A phenylalanine sits amid the helical surface of LYR motif-containing protein 4 from teleost fish, with leucine, valine and tyrosine side chains nearby and arginines farther out. This mix of oily and charged groups is the site for a 72-residue minibinder.

The target sequence: MASCSRAQVISLYRMLMKESKKFPSYNYRTYALRRVKDGFRENLHVDNPRTLDLLINQARENLAVIKRQVSIGHLYSAQRTVVEKEPHL

The starting binder: PPESDMTVEQPLRREYGSEEGFLEAMDRSLGAAEATLFGYAMHAFAEPGMSDEEIRRRAEVFIDEMMREFFQ

Structure prediction before any mutation:
């Protein structure tokens, strides 16, 4: 019998926020944080009960996808940082 | 420093087609994660005999409180 605790909800939320704060560009980071903040309120009417087993699998996959997106964003930011430093030298 | 193999847009364009496509993928991924977290919250508050409406209300209050503490 699977169960879910409030601590697990908090942990997943913190992981989502932690990954969103890793987006390096001000525009991408601001967009991601605003989307997370506003998205929960916009989902007030999205009400499709899912089994806990499906939710566990989806949470793992969601975080994996977001981590990949952050990695690509970091590659983009690293290239821009190098370019921005050259004019002052 | 050499720039021969590193372009600013190449990994983004290869994976997502454009910066606009990347933003759309980010929106979809974040929305899916939020829906999953909301589902977890509903399961965390479910009790025998509690209506779906009450479970949803408690989950919404909990998430609002958690976000308020995080964003202040």
């Amino acid at each position: 019998m699977a169960s879910c605790s409030r601590a697990q909800v908090i942990s997943l939320y913190r992981m989502l926020m932690k990954e969103s704060k890793k987006f390096p560009s001000y525009n991408y980071r601001t967009y991601a944080l605003r989307r997370v903040k506003d998205g929960f309120r916009e989902n007030l009417h999205v009400d499709n009960p899912r089994t806990l087993d499906l939710l566990i699998n989806q949470a793992r996959e969601n975080l994996a996808v977001i981590k990949r997106q952050v990695s690509i964003g970091h590659l983009y930011s690293a290239q821009r940082t190098v370019v921005e430093k050259e004019p002052h030298l | 420093p050499p720039e021969s193999d590193m372009t600013v847009e190449q990994p983004l364009r290869r994976e997502y087609g454009s910066e606009e496509g990347f933003l759309e993928a980010m929106d979809r991924s974040l929305g899916a994660a939020e829906a999953t977290l909301f589902g977890y919250a509903m399961h965390a508050f479910a009790e025998p005999g509690m209506s779906d409406e009450e479970i949803r209300r408690r989950a919404e209050v909990f998430i609002d409180e958690m976000m308020r503490e995080f964003f202040q």

The binder lays its second helix across that phenylalanine, F40, with its first and third helices adding contacts. All structures here are modeled, so read every effect on binding as a computed prediction, not a measurement. Each design edits the running best, initially the starting binder, and is compared with it.

The first design combines L23A and A33I and is a poorer predicted binder. Originally, binder L23 rests on target Y28, and A33 fits against target L16 and N62. The variant cannot be placed reliably. Trimming the leucine may cost packing, or the branched isoleucine may crowd a small space.

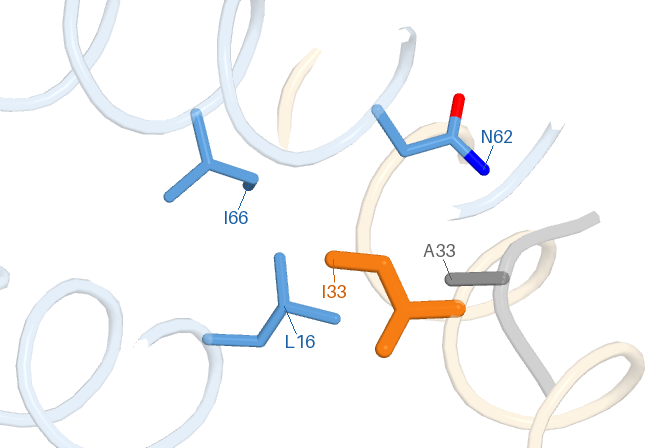
A33I beside target L16, N62 and I66, with the old side chain in gray, the new one in orange and target residues in blue. These views use one predicted model apiece and draw its polar contacts as dashes; the text goes by what most predictions agree on, which may be fewer bonds.

V8G with F71D is a predicted gain and becomes the running best. Binder position 8 only grazes target Q79 either way. F71 leans on target M17, while the aspartate finds no steady partner, and binder M66 and F70 pick up target V9 and I10, respectively. The third helix may settle better without the ring, though neither edit is tested alone.

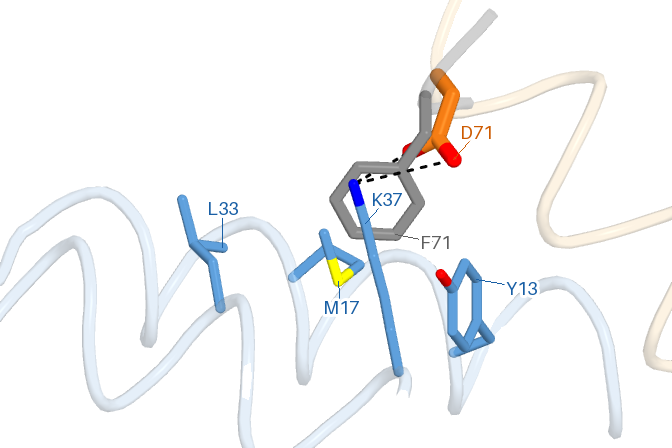
F71D with target Y13, M17, L33 and K37.

Pairing E34L with A41S leaves predicted binding about the same, so neither is kept. Binder position 34 gives up its salt bridge to target R35 but still touches V36 and G39 and now reaches L16. Serine loosens the contact with target V9. New hydrophobic packing may offset the lost charge pair.

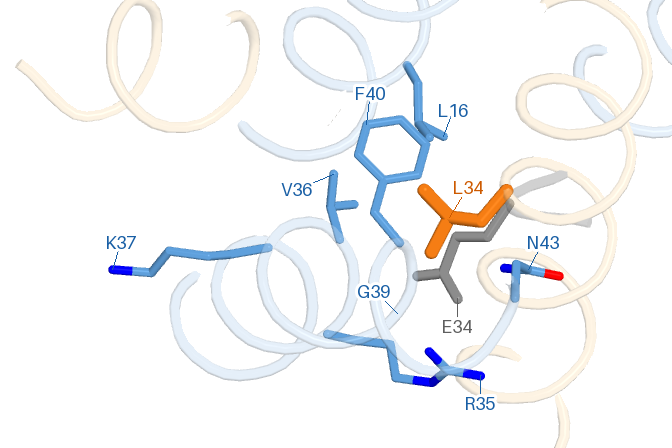
E34L among target L16, R35, V36, G39 and F40.

P1K and D27H are predicted to be harmless, and the running best stands. The binder's first residue has no lasting target contact in either form. Histidine at 27 loses the salt bridge to target R35 but hydrogen-bonds to both R35 and Y31, suggesting that a negative charge is optional here.

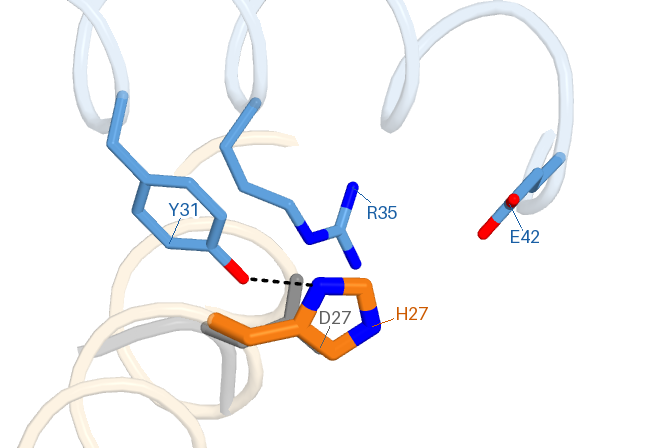
D27H near target Y31, R35 and E42.

Together, S4K, F38Y, R56E and F62I bring a large predicted loss. In the running best, binder S4 is off the interface, F38 and R56 touch target L44, and F62 covers target R6, V9 and I10. The variant has no dependable bound arrangement. Reversing a charge near target D47 and removing the ring at 62 are both plausible causes.

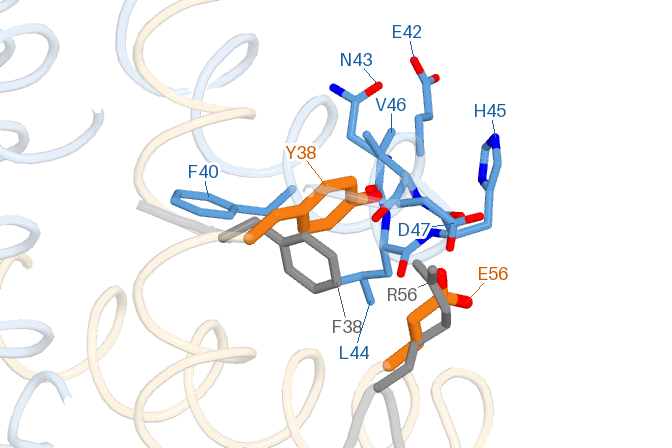
F38Y and R56E, overlaid on the earlier design's pose, near target F40, N43, L44 and D47.

A design carrying S29Y, A32T, E34F and D71E is a much poorer predicted binder. Beforehand, binder S29 hydrogen-bonds to target Q69, the A32 backbone to target N62, and E34 pairs with target R35; D71 has no stable partner. The new contacts are uncertain, but two added rings may be more than this face of the helix can accommodate.

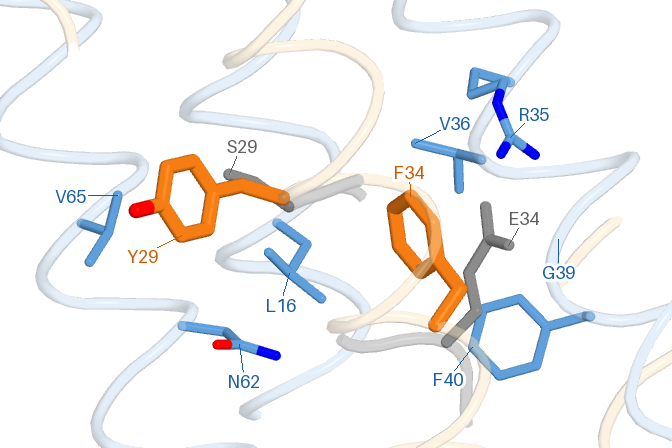
E34F and S29Y with target R35, V36, F40, N62 and V65.

S29D plus L37K is predicted to be very harmful. Binder L37 normally nestles among target V9, L12, Y13 and F40, and S29 bonds to target Q69. No trustworthy complex emerges for the variant. Burying lysine's charge in that oily patch would probably be costly, although the aspartate may contribute too.

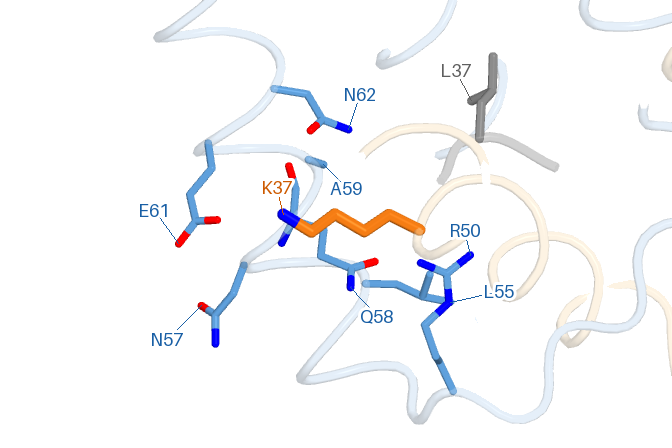
L37K, superimposed on the earlier design's pose, with target L55, Q58, A59 and N62.

With Y16H and L30R, the result is a large predicted loss. Binder Y16 lies against target I72, and L30 against target A32 and R35, but where their replacements sit is unresolved. A long, positive side chain seems ill suited to a packing site beside the target's own arginine.

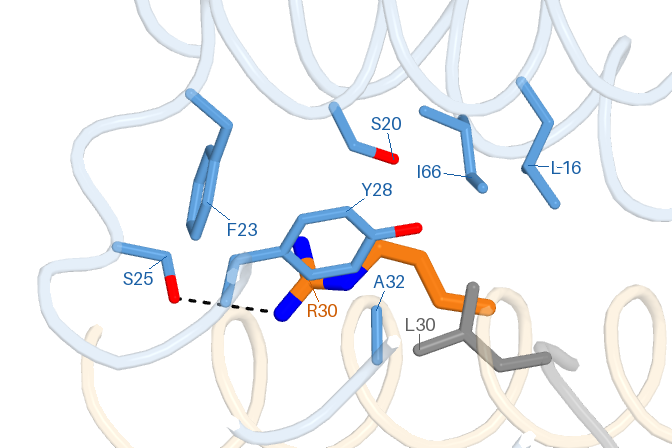
L30R with target L16, F23, Y28, A32 and I66.

E34T and G39E make a much better predicted binder, and both carry forward. Threonine drops the salt bridge to target R35 while staying against V36, G39 and F40. At binder position 39, glycine hardly reaches the target, whereas glutamate lies along V46, P49 and L55, hydrogen-bonds to the R50 backbone and pairs with its charge. Binder M42 also gains target V46 and P49. Engaging this loop is a likely source of the gain, though the edits are not separated.

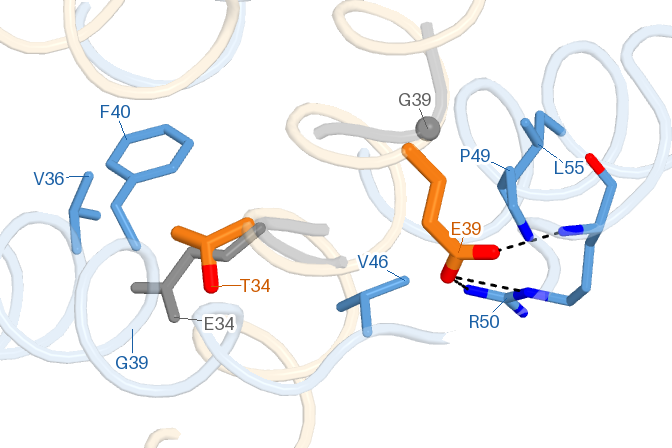
E34T and G39E with target V36, F40, V46, P49, R50 and L55.

The combination of G8S, D27W, T36F and H43Y is predicted to be strongly harmful. Binder position 8 loses only glancing contacts. The new aromatic side chains all touch the target, but polar links disappear: from binder 27 to target Y31 and the R35 charge, from 36 to target N62, and from 43 to the target R50 backbone. Binder A32 also loses its bond to N62. Added bulk apparently fails to repay these losses.

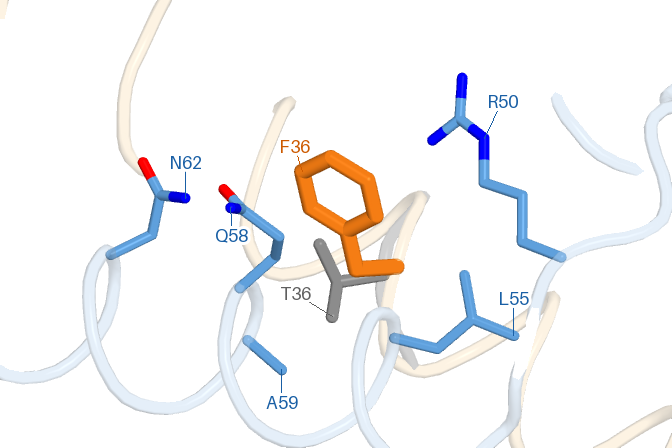
T36F beside target R50, L55, Q58, A59 and N62.

Y40L with F45A is predicted to be helpful, giving a new running best. Binder Y40 touches target Q8, V9, L12, L52 and I56; leucine keeps I56 and meets C4 and L55. Alanine at 45 lets go of target R6. The contacts do not readily explain the gain, though smaller side chains may ease the fit.

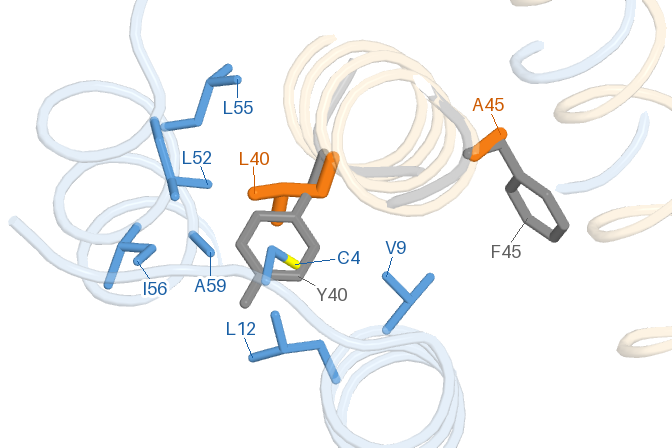
Y40L and F45A with target C4, V9, L12, L52, L55 and I56.

Predicted binding hardly moves with A33S and T36G, which are set aside. Serine at binder position 33 stays on target L16. Glycine gives up threonine's hydrogen bond to target N62 and most of its packing, and the bond from binder A32 to N62 goes too. These bonds look dispensable, so their loss alone is unlikely to explain the earlier T36F design.

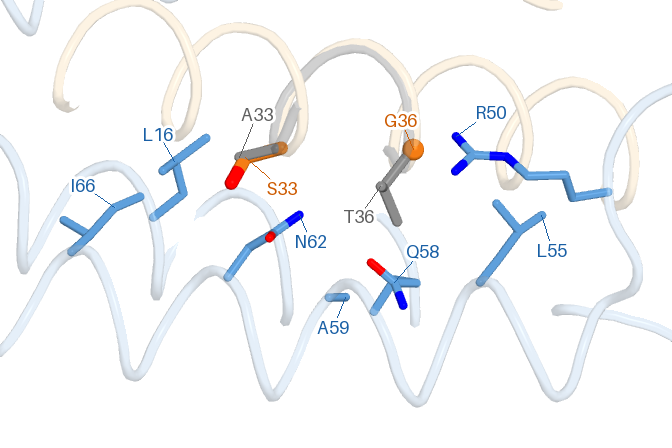
T36G and A33S near target L16, L55, Q58, A59 and N62.

E9M and M67V are neutral in prediction and are not retained. Binder position 9 loses a faint touch on target Y76. Valine at 67 preserves methionine's contacts with target Y13 and F40 and adds K37, so either hydrophobic side chain seems to serve.

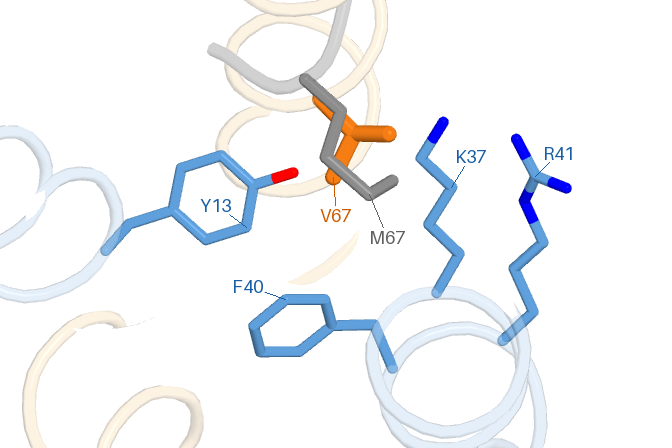
M67V with target Y13, K37, F40 and R41.

A design with F38L and R56G comes out as a predicted loss. Leucine keeps the same target neighbors as phenylalanine: F40, N43 and L44. Glycine erases the arginine's contact with target H45, its bond to the V46 backbone and its salt bridge to D47. Binder E39 and M42 also slip off target P49, which points to a looser hold on that loop.

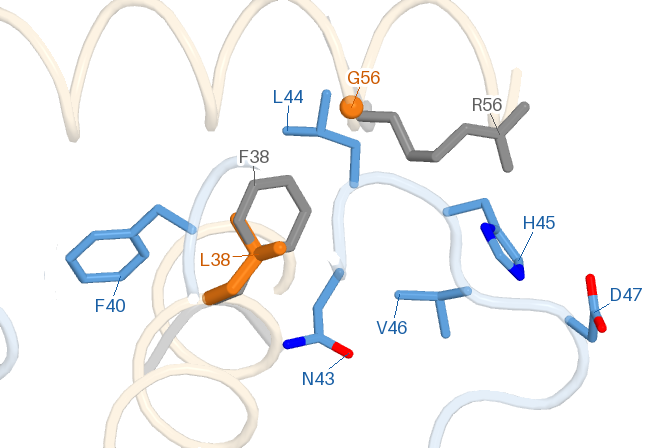
F38L and R56G alongside target F40, N43, L44, H45, V46 and D47.

E39Q and E60G together are predicted to be harmless, leaving the running best in place. Glutamine retains the packing on target V46, P49 and L55 and the bond to the R50 backbone, without the salt bridge. Binder position 60 loses target L44. At 39, reach and hydrogen bonding appear to matter more than charge.

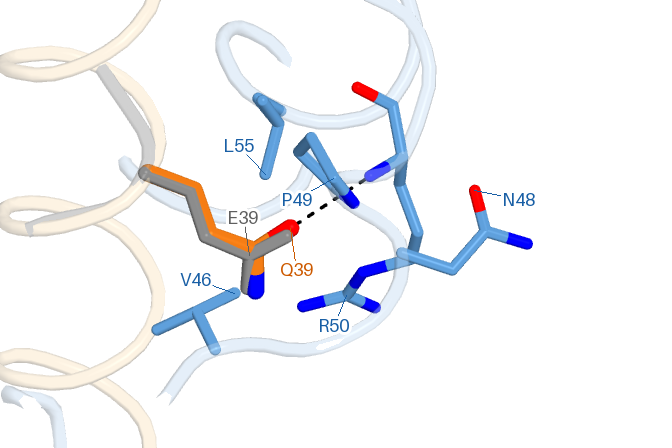
E39Q with target V46, N48, P49, R50 and L55.

Combining A33P and F62Y yields a far poorer predicted binder. Proline still touches target L16 and N62, but it lacks the backbone hydrogen a helix needs and may distort this one. Tyrosine at 62 keeps target R6 while losing V9 and I10. Either edit could be responsible.

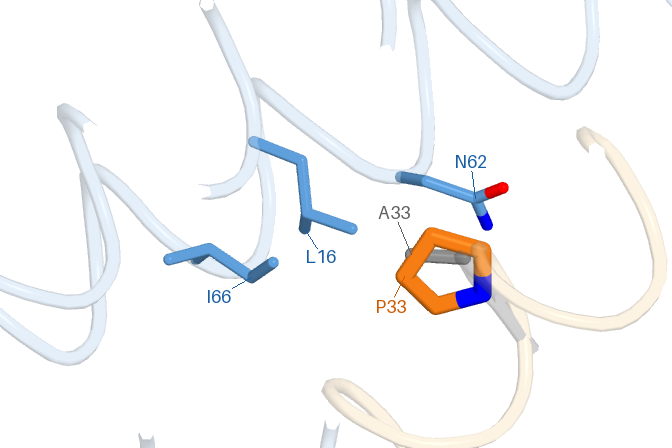
A33P next to target L16, N62 and I66.

P11L, M26L, D27W and A32S deliver a predicted gain and are all kept. Binder position 11 remains peripheral. Leucine at 26 holds target F23 and Y31 and trades Y28 for Q69. Tryptophan lies against target Y31 and R35 without aspartate's salt bridge, and serine adds a side-chain hydrogen bond to target N62. Elsewhere, binder E3 and E9 gain polar links to target R68 and Q79, respectively. D27W also appears in an earlier losing design, so the credit belongs to the set.

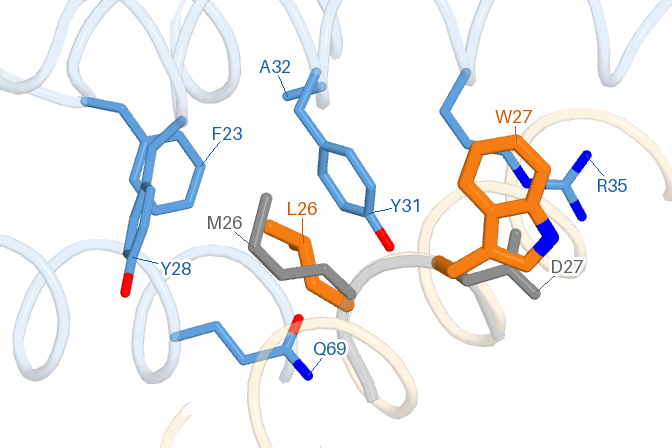
M26L and D27W among target F23, Y28, Y31, R35 and Q69.

D52H with I63F is predicted to be harmful. Histidine replaces a like-charge encounter with target D47 by a hydrogen bond to its backbone, and phenylalanine reaches target Y13 as well as F40. Both look attractive locally, yet binder L37 loses target F40 and binder L40 loses target I56. The larger ring may displace the second helix.

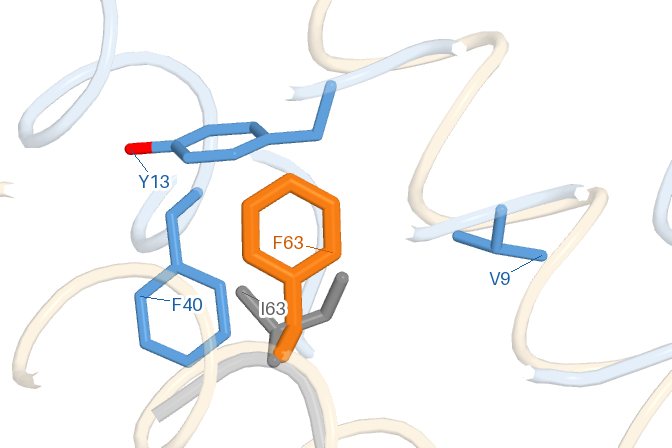
I63F with target V9, Y13 and F40.

The best design overall carries V8G, P11L, M26L, D27W, A32S, E34T, G39E, Y40L, F45A and F71D. It is a much better predicted binder than the start, with a confidently modeled interface.

Its sequence: PPESDMTGEQLLRREYGSEEGFLEALWRSLGSATATLFELAMHAAAEPGMSDEEIRRRAEVFIDEMMREFDQ

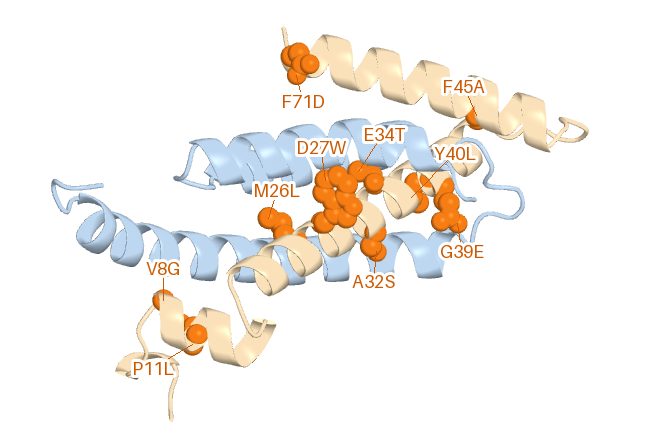
The whole final complex, with the target in pale blue, the binder in pale orange and side chains that differ from the start as orange spheres.

For this target, the predictions favor a closely fitting hydrophobic stripe along the binder's second helix, though grouped edits make each position's preference an inference. That means leucine at 30 against target A32, a small residue at 33 against target L16, and leucine at 37 among target L12, Y13 and F40. Threonine at binder 34 and leucine at binder 40 suit the same face. On the third helix, they favor phenylalanine at 62 over target V9 and I10, with aliphatic side chains at 63 and 67.

Around that core, the predictions favor holding the target's L44 to R50 loop with glutamate or glutamine at binder 39 and arginine at 56. Serines at binder 29 and 32 suit target Q69 and N62, while position 27 accepts varied side chains that lie against target Y31 and R35. Salt bridges from binder 27, 34 and 39 appear optional. The changes to avoid are positive charge at 30 or 37, proline or extra bulk at 33, replacement of S29, R56 or F62, and aromatic rings at 36 or 63.